User: The target is a polymerase beta nucleotidyltransferase domain-containing protein: MADFGLPAAAIAALRGVLSQYPQIERAVVYGSRAKGNYRSGSDIDLTLNGPELTFTDLMRIETALDDLMLPWKIDLSLLSHIDNPDLLDHIARVGKPLWIKNEKSC

The starting minibinder is: MKEKVLKKFHKRYKKLRRHFRKRRPKFSKEAIKKMRKLLLEYIEYFLEFIDNIDEDLSDEEYEEIVDDFMDHKEEFIEEFLAAAQ

Backbone model:
Amino acid sequence: MADFGLPAAAIAALRGVLSQYPQIERAVVYGSRAKGNYRSGSDIDLTLNGPELTFTDLMRIETALDDLMLPWKIDLSLLSHIDNPDLLDHIARVGKPLWIKNEKSC
Amino acid sequence: MKEKVLKKFHKRYKKLRRHFRKRRPKFSKEAIKKMRKLLLEYIEYFLEFIDNIDEDLSDEEYEEIVDDFMDHKEEFIEEFLAAAQ
């Protein structure tokens, strides 16, 4: 289980917010915290996957994450909005899930 | 054009969020709730506003109207941030 160099309480708090948005199917950490070459103050690069996620959802989730008052900057994006092929390749190669929606297949 | 103004809005919204975060330790619980409501309502007001813009406008006219709307709403929100305790 990846902890991304973050305290367990921070991981739990992040997951707590993400779990309140059923449109999020997966939340994936990438960048230095996924690769393991982070510094203690490194940003949290986080991308959200889910076909029902909207730009409005992104901004609402950003606002909710701010309420946690964590000392790290969270760089949040929607995976479907990323057009940079190098970034998509990076996420595919090194991305690790922070949160996955648990539900039965239909 | 809607995509361009949505990106501009998101960037400006991020600035408001940073300003709120900086001031938040000084706010009461009630002020925090009001500020959250204002920020979230701003998203809804913006989306409704751009959905109702006259389609006959030039790109320059469109951007100017959207910029004016954002300036007006953000001035109100910034005044609230400055006055909140």

Where do they meet?

Model: The binder's first two helices lie against a helical stretch of the target, from Phe55 to Asp67, and the loop that follows. There the target offers hydrophobic Phe55, Met59 and Met69, polar Thr63, basic Arg60, and acidic Glu62, Asp66 and Asp67. All structures and binding effects here are computed, not measured.

User: What does R21Y do to the binder?

Model: It is predicted to bind worse. Arg21, on helix 1, hydrogen-bonds to the target backbone at Asp66 and Leu70 and rests against Met69. Tyrosine probably cannot replace arginine's several hydrogen-bond donors, though this design has no reliable pose to inspect.

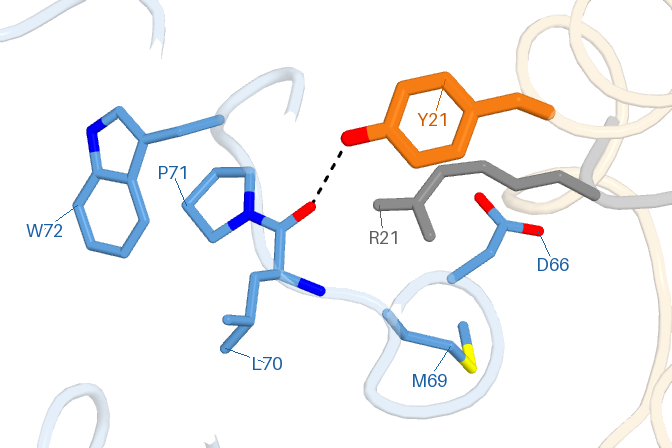
R21Y near target Asp66, Met69 and Leu70, with the old side chain gray, the new one orange and target residues blue. These views use one predicted model apiece and draw its polar contacts as dashes; the text follows the consensus of the predictions, so the two can differ.

User: And I43Y?

Model: Predicted binding is greatly reduced. Ile43, on helix 2, sits against target Met59. With tyrosine the binder's placement is uncertain, perhaps because the large ring does not fit there.

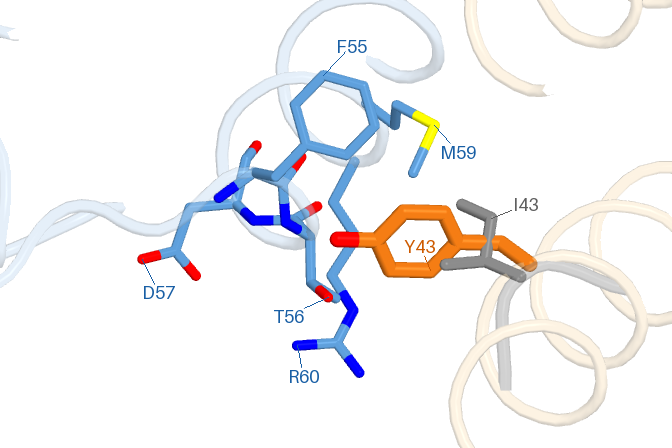
I43Y laid onto the earlier pose, near target Thr56, Met59 and Arg60.

User: How does F9H fare?

Model: The calculation strongly disfavors it. Phe9, on helix 1, makes a hydrophobic contact with target Met59. The smaller, more polar histidine is probably a poor partner for methionine, and no dependable pose emerges.

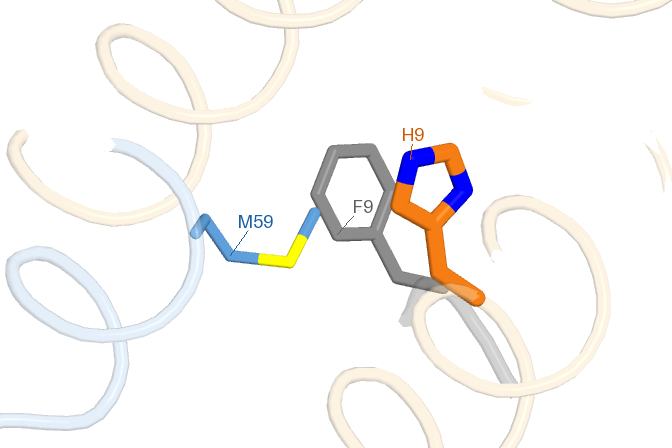
F9H beside target Met59.

User: What about R24H?

Model: This design is predicted to bind much worse. Arg24, on helix 1, touches target Asp67 and Met69 and forms a salt bridge with the aspartate. Histidine is shorter and mostly neutral, which may explain the loss, but its contacts cannot be assigned.

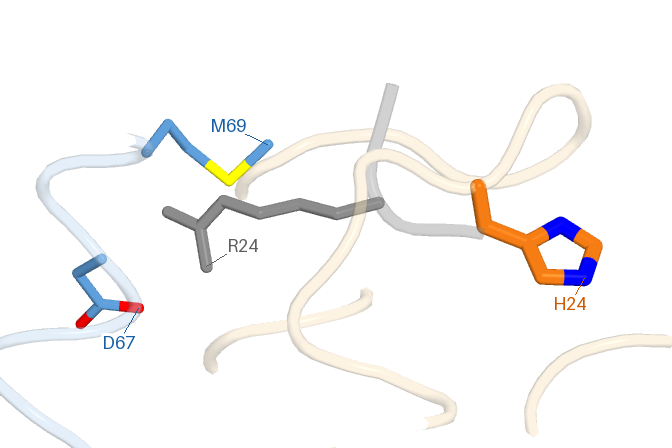
R24H laid onto the earlier pose, near target Asp67 and Met69.

User: What happens with L40R?

Model: Predicted binding is improved, and this becomes the working design. Leu40, on helix 2, lies against target Arg60 and Thr63, whereas arginine forms a salt bridge with Asp67. Binder Arg17 and Arg21 gain interactions with target Asp66, and binder Phe20 meets target Met69. Meanwhile, binder Tyr13 leaves target Met59, and binder Arg24 loses its salt bridge. A positive charge seems to suit this acidic patch, though the surrounding shifts may also contribute.

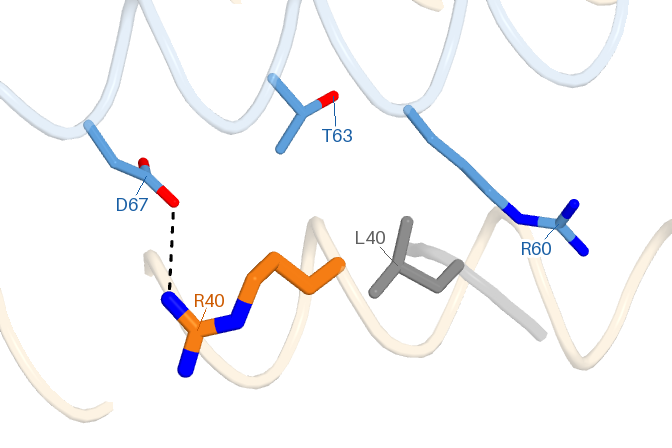
L40R among target Arg60, Thr63 and Asp67.

User: And D54P on that background?

Model: It is predicted to destabilize the complex. Neither residue at this binder loop position keeps a contact with the target, so the interface offers no explanation. Proline may strain the loop.

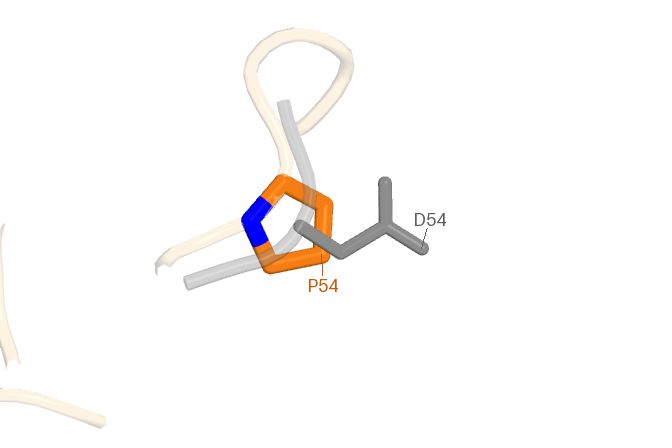
D54P, with no target residue close enough to draw.

User: How about R21H?

Model: Predicted binding is sharply reduced. In the working design, Arg21 pairs with target Asp66 and hydrogen-bonds to the backbone of Leu70 and Trp72. Histidine only touches target Lys73, apparently too short for that network. Binder His10 gains contact with target Leu58, while binder Phe20 loses target Met69.

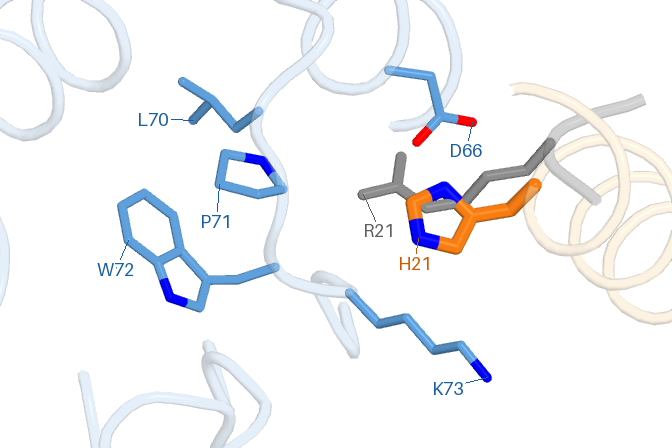
R21H near target Asp66, Leu70, Trp72 and Lys73.

User: What does R40K do?

Model: It is disfavored by the calculation. Lysine keeps the salt bridge to target Asp67 and adds contact with Thr63, and binder His10 reaches target Leu58. However, binder Arg17 and Phe20 lose their packing against target Asp66 and Met69, respectively. Charge alone seems insufficient, and arginine's longer reach and broad tip may matter.

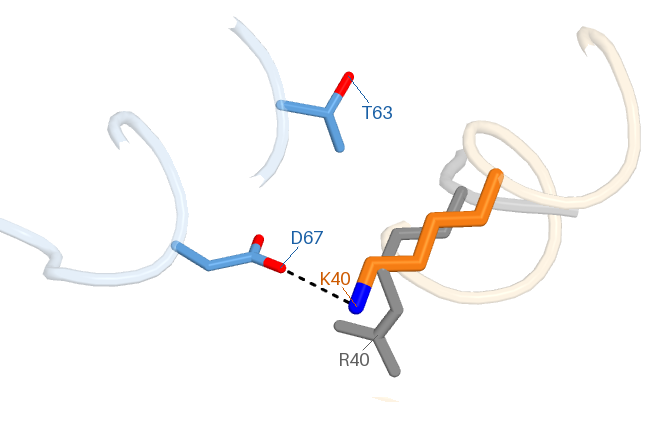
R40K beside target Thr63 and Asp67.

User: And L6Y?

Model: The design is predicted to bind worse. On helix 1, leucine and tyrosine both meet target Phe55. Binder His10 gains target Leu58, but binder Phe20 and Arg36 come away from target Met69. The longer, polar-tipped side chain may nudge the binder out of position.

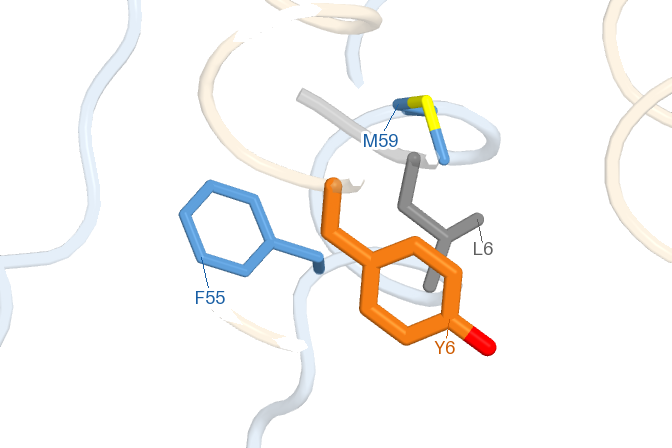
L6Y near target Phe55 and Met59.

User: What is the effect of R21L?

Model: It is predicted to destabilize the complex greatly. Leucine cannot make arginine's salt bridge or hydrogen bonds and finds no lasting target contact. Binder His10 trades packing against target Glu62 for Leu58, and binder Phe20 loses target Met69. Together with tyrosine and histidine, this suggests that the target loop needs a long, flexible hydrogen-bond donor.

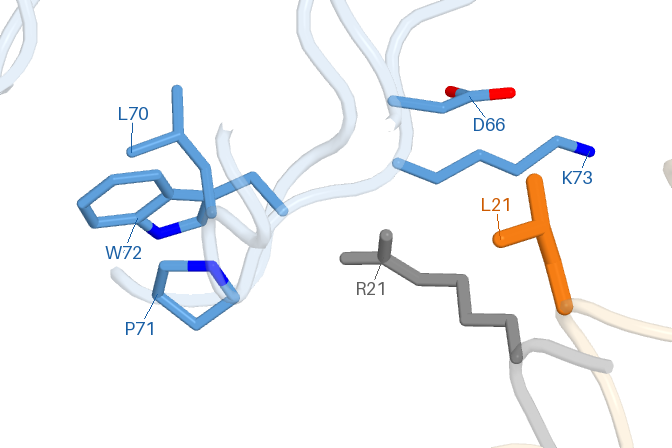
R21L near target Asp66, Leu70 and Trp72.

User: How does I43L fare?

Model: It is predicted to bind better and joins L40R in the working design. Leucine keeps the contact with target Met59 and also reaches Arg60, plausibly because branching farther from the backbone fits this surface better. Binder Arg21 gains a hydrogen bond to the backbone of target Pro71 but loses its salt bridge to Asp66. Binder Arg18 also comes near target Lys73, a potentially repulsive pairing.

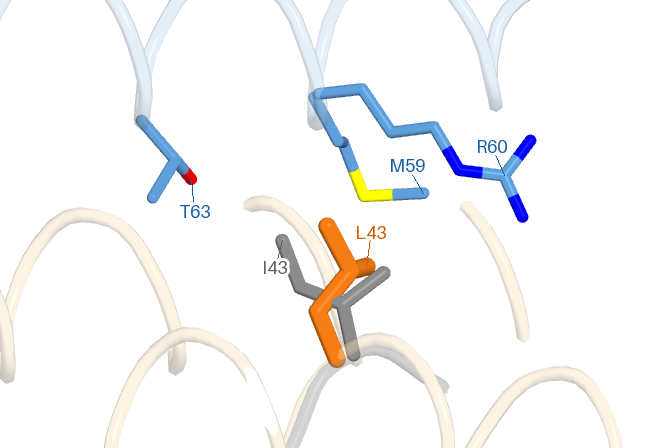
I43L among target Met59, Arg60 and Thr63.

User: What about R17V?

Model: The calculation heavily disfavors this substitution. Arg17, on helix 1, lies along target Thr63 and Asp66 and forms a salt bridge with the latter. Valine merely touches Asp66, so the missing charge pair is a likely cause. Binder Arg21 also loses its bond to target Pro71, and a new salt bridge from binder Lys14 to target Glu62 evidently does not compensate.

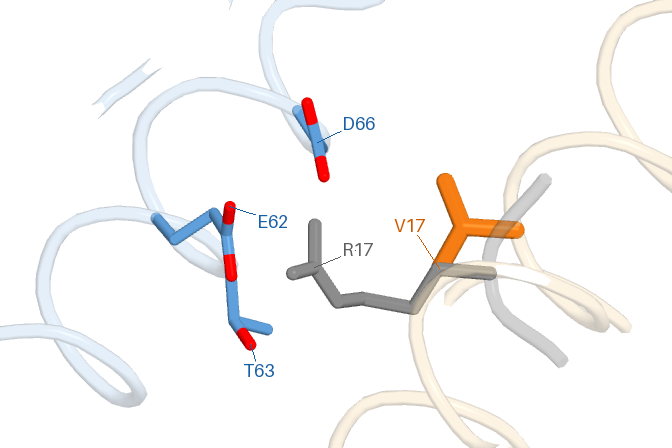
R17V near target Glu62, Thr63 and Asp66.

User: And L6F?

Model: Predicted binding is essentially unchanged, so Leu6 stays. Phenylalanine keeps target Phe55 and adds Met59 without clear benefit. Since a ring is tolerated, tyrosine's trouble here may come from its hydroxyl.

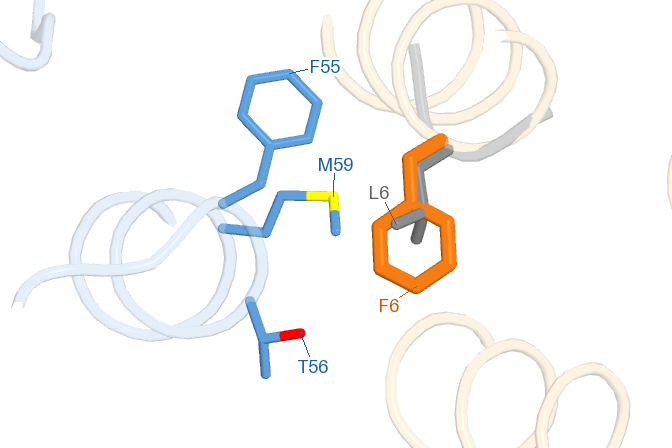
L6F near target Phe55, Thr56 and Met59.

User: What happens with L43F?

Model: Predicted binding is reduced. Phenylalanine touches target Met59 and Arg60 as leucine does, and binder Lys14 gains a salt bridge to target Glu62, so the contacts do not explain the drop. Given the tyrosine result at this position, aromatic rings may be too bulky.

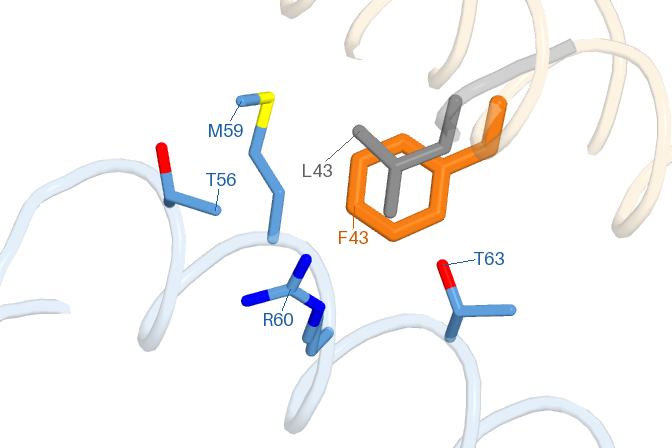
L43F among target Thr56, Met59, Arg60 and Thr63.

User: How about Y13A?

Model: This design is predicted to bind far worse. Tyr13, on helix 1, hydrogen-bonds to target Thr63. Alanine removes both ring and hydroxyl, and the binder can no longer be placed reliably, suggesting the loss of an anchor.

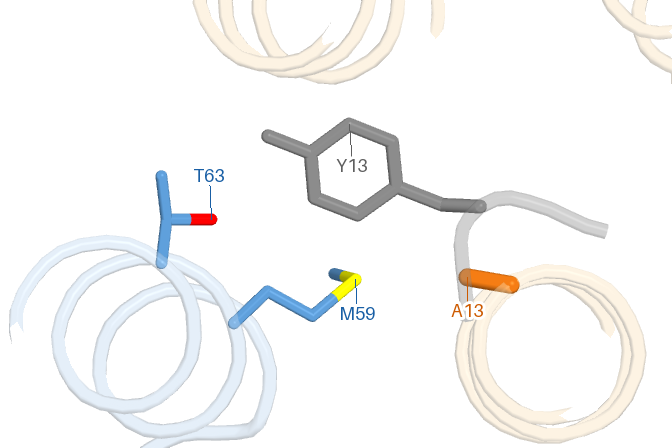
Y13A near target Met59 and Thr63.

User: And Y13W?

Model: It is strongly disfavored by the calculation. Tryptophan only grazes target Met59, Glu62 and Thr63, and the hydrogen bond is gone. Aromatic bulk apparently cannot replace a well-placed hydroxyl.

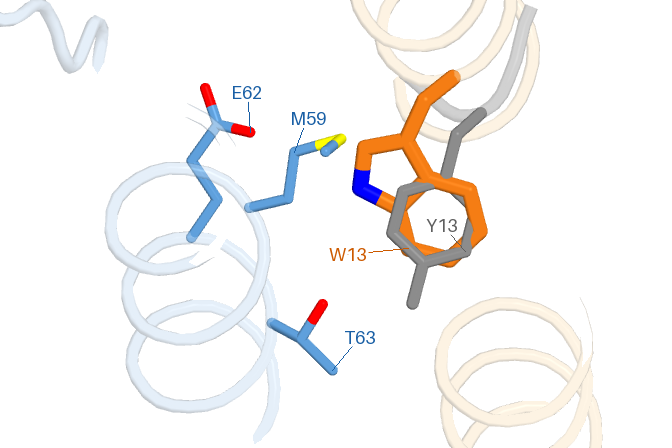
Y13W near target Met59, Glu62 and Thr63.

User: What does I65L do?

Model: Predicted binding stays about the same, and Ile65 is retained. Neither residue at this helix 3 position holds a contact with the target, consistent with a conservative substitution having little effect.

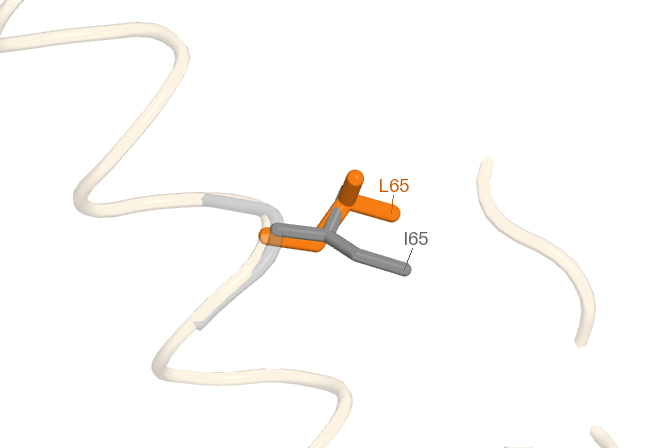
I65L, with no target residue near enough to show.

User: What is the effect of E3L?

Model: It is predicted to stabilize the complex and is carried into the working design. Neither glutamate nor leucine, near the start of helix 1, steadily touches the target. The only new contact is between binder Lys14 and target Glu62. Removing a negative charge may help against an acidic site, or the helix may shift subtly, but the contacts leave the cause unclear.

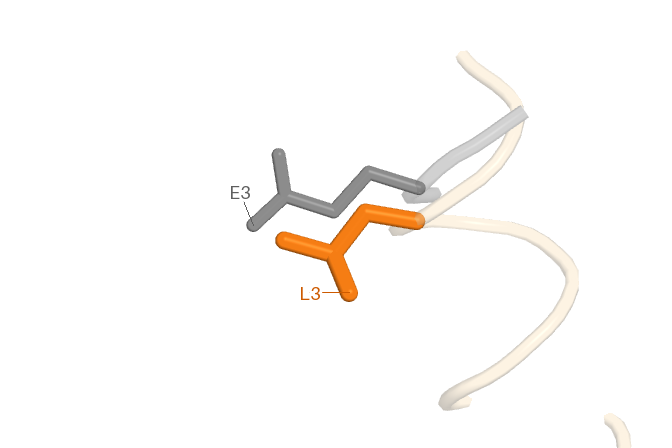
E3L, with no target residue close enough to draw.

User: How does Y13T fare?

Model: Predicted binding is much reduced, with no trustworthy pose. Threonine has a hydroxyl but probably cannot carry it out to target Thr63 as tyrosine does. Alongside alanine and tryptophan, this points to a need for both the hydroxyl and the reach.

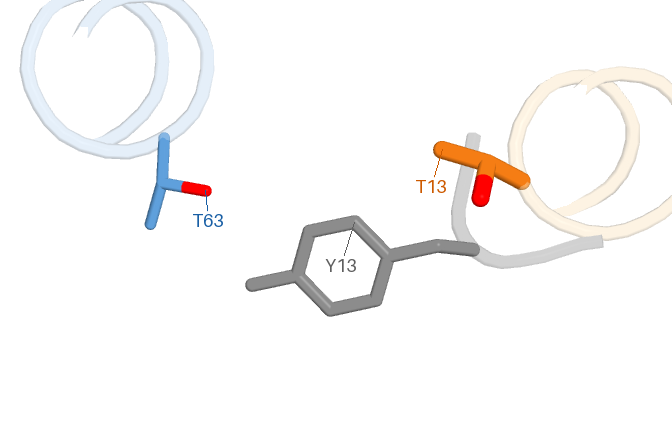
Y13T laid onto the earlier pose, beside target Thr63.

User: Which design is best overall?

Model: E3L+L40R+I43L, which is predicted to bind far better than the start and has a confidently modelled interface.

Its sequence is: MKLKVLKKFHKRYKKLRRHFRKRRPKFSKEAIKKMRKLLREYLEYFLEFIDNIDEDLSDEEYEEIVDDFMDHKEEFIEEFLAAAQ

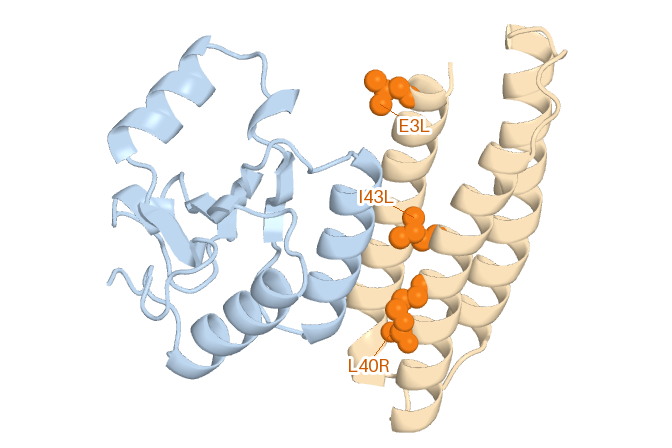
The final complex, with the target pale blue, the binder pale orange and side chains that differ from the start as orange spheres.

User: What does this target want from a binder?

Model: The predictions favor binder arginines facing the acidic patch and loop: Arg17 for target Asp66, Arg40 for target Asp67, Arg21 for the target backbone from Leu70 to Trp72, and Arg24 beside target Met69. They also favor binder Tyr13 for its hydrogen bond to target Thr63, and hydrophobic binder Phe9 and Leu43 around target Met59. Binder position 6 accepts leucine or phenylalanine against target Phe55, and position 3 favors leucine over glutamate, apparently indirectly. Binder His10, Arg36, Glu44 and Leu47 also make modelled contacts, but no substitution tests them.

In the binder, the predictions argue against shortening or neutralizing the four tested arginines, replacing Tyr13, and placing polar rings at 6 or 9, aromatics at 43, or proline at 54.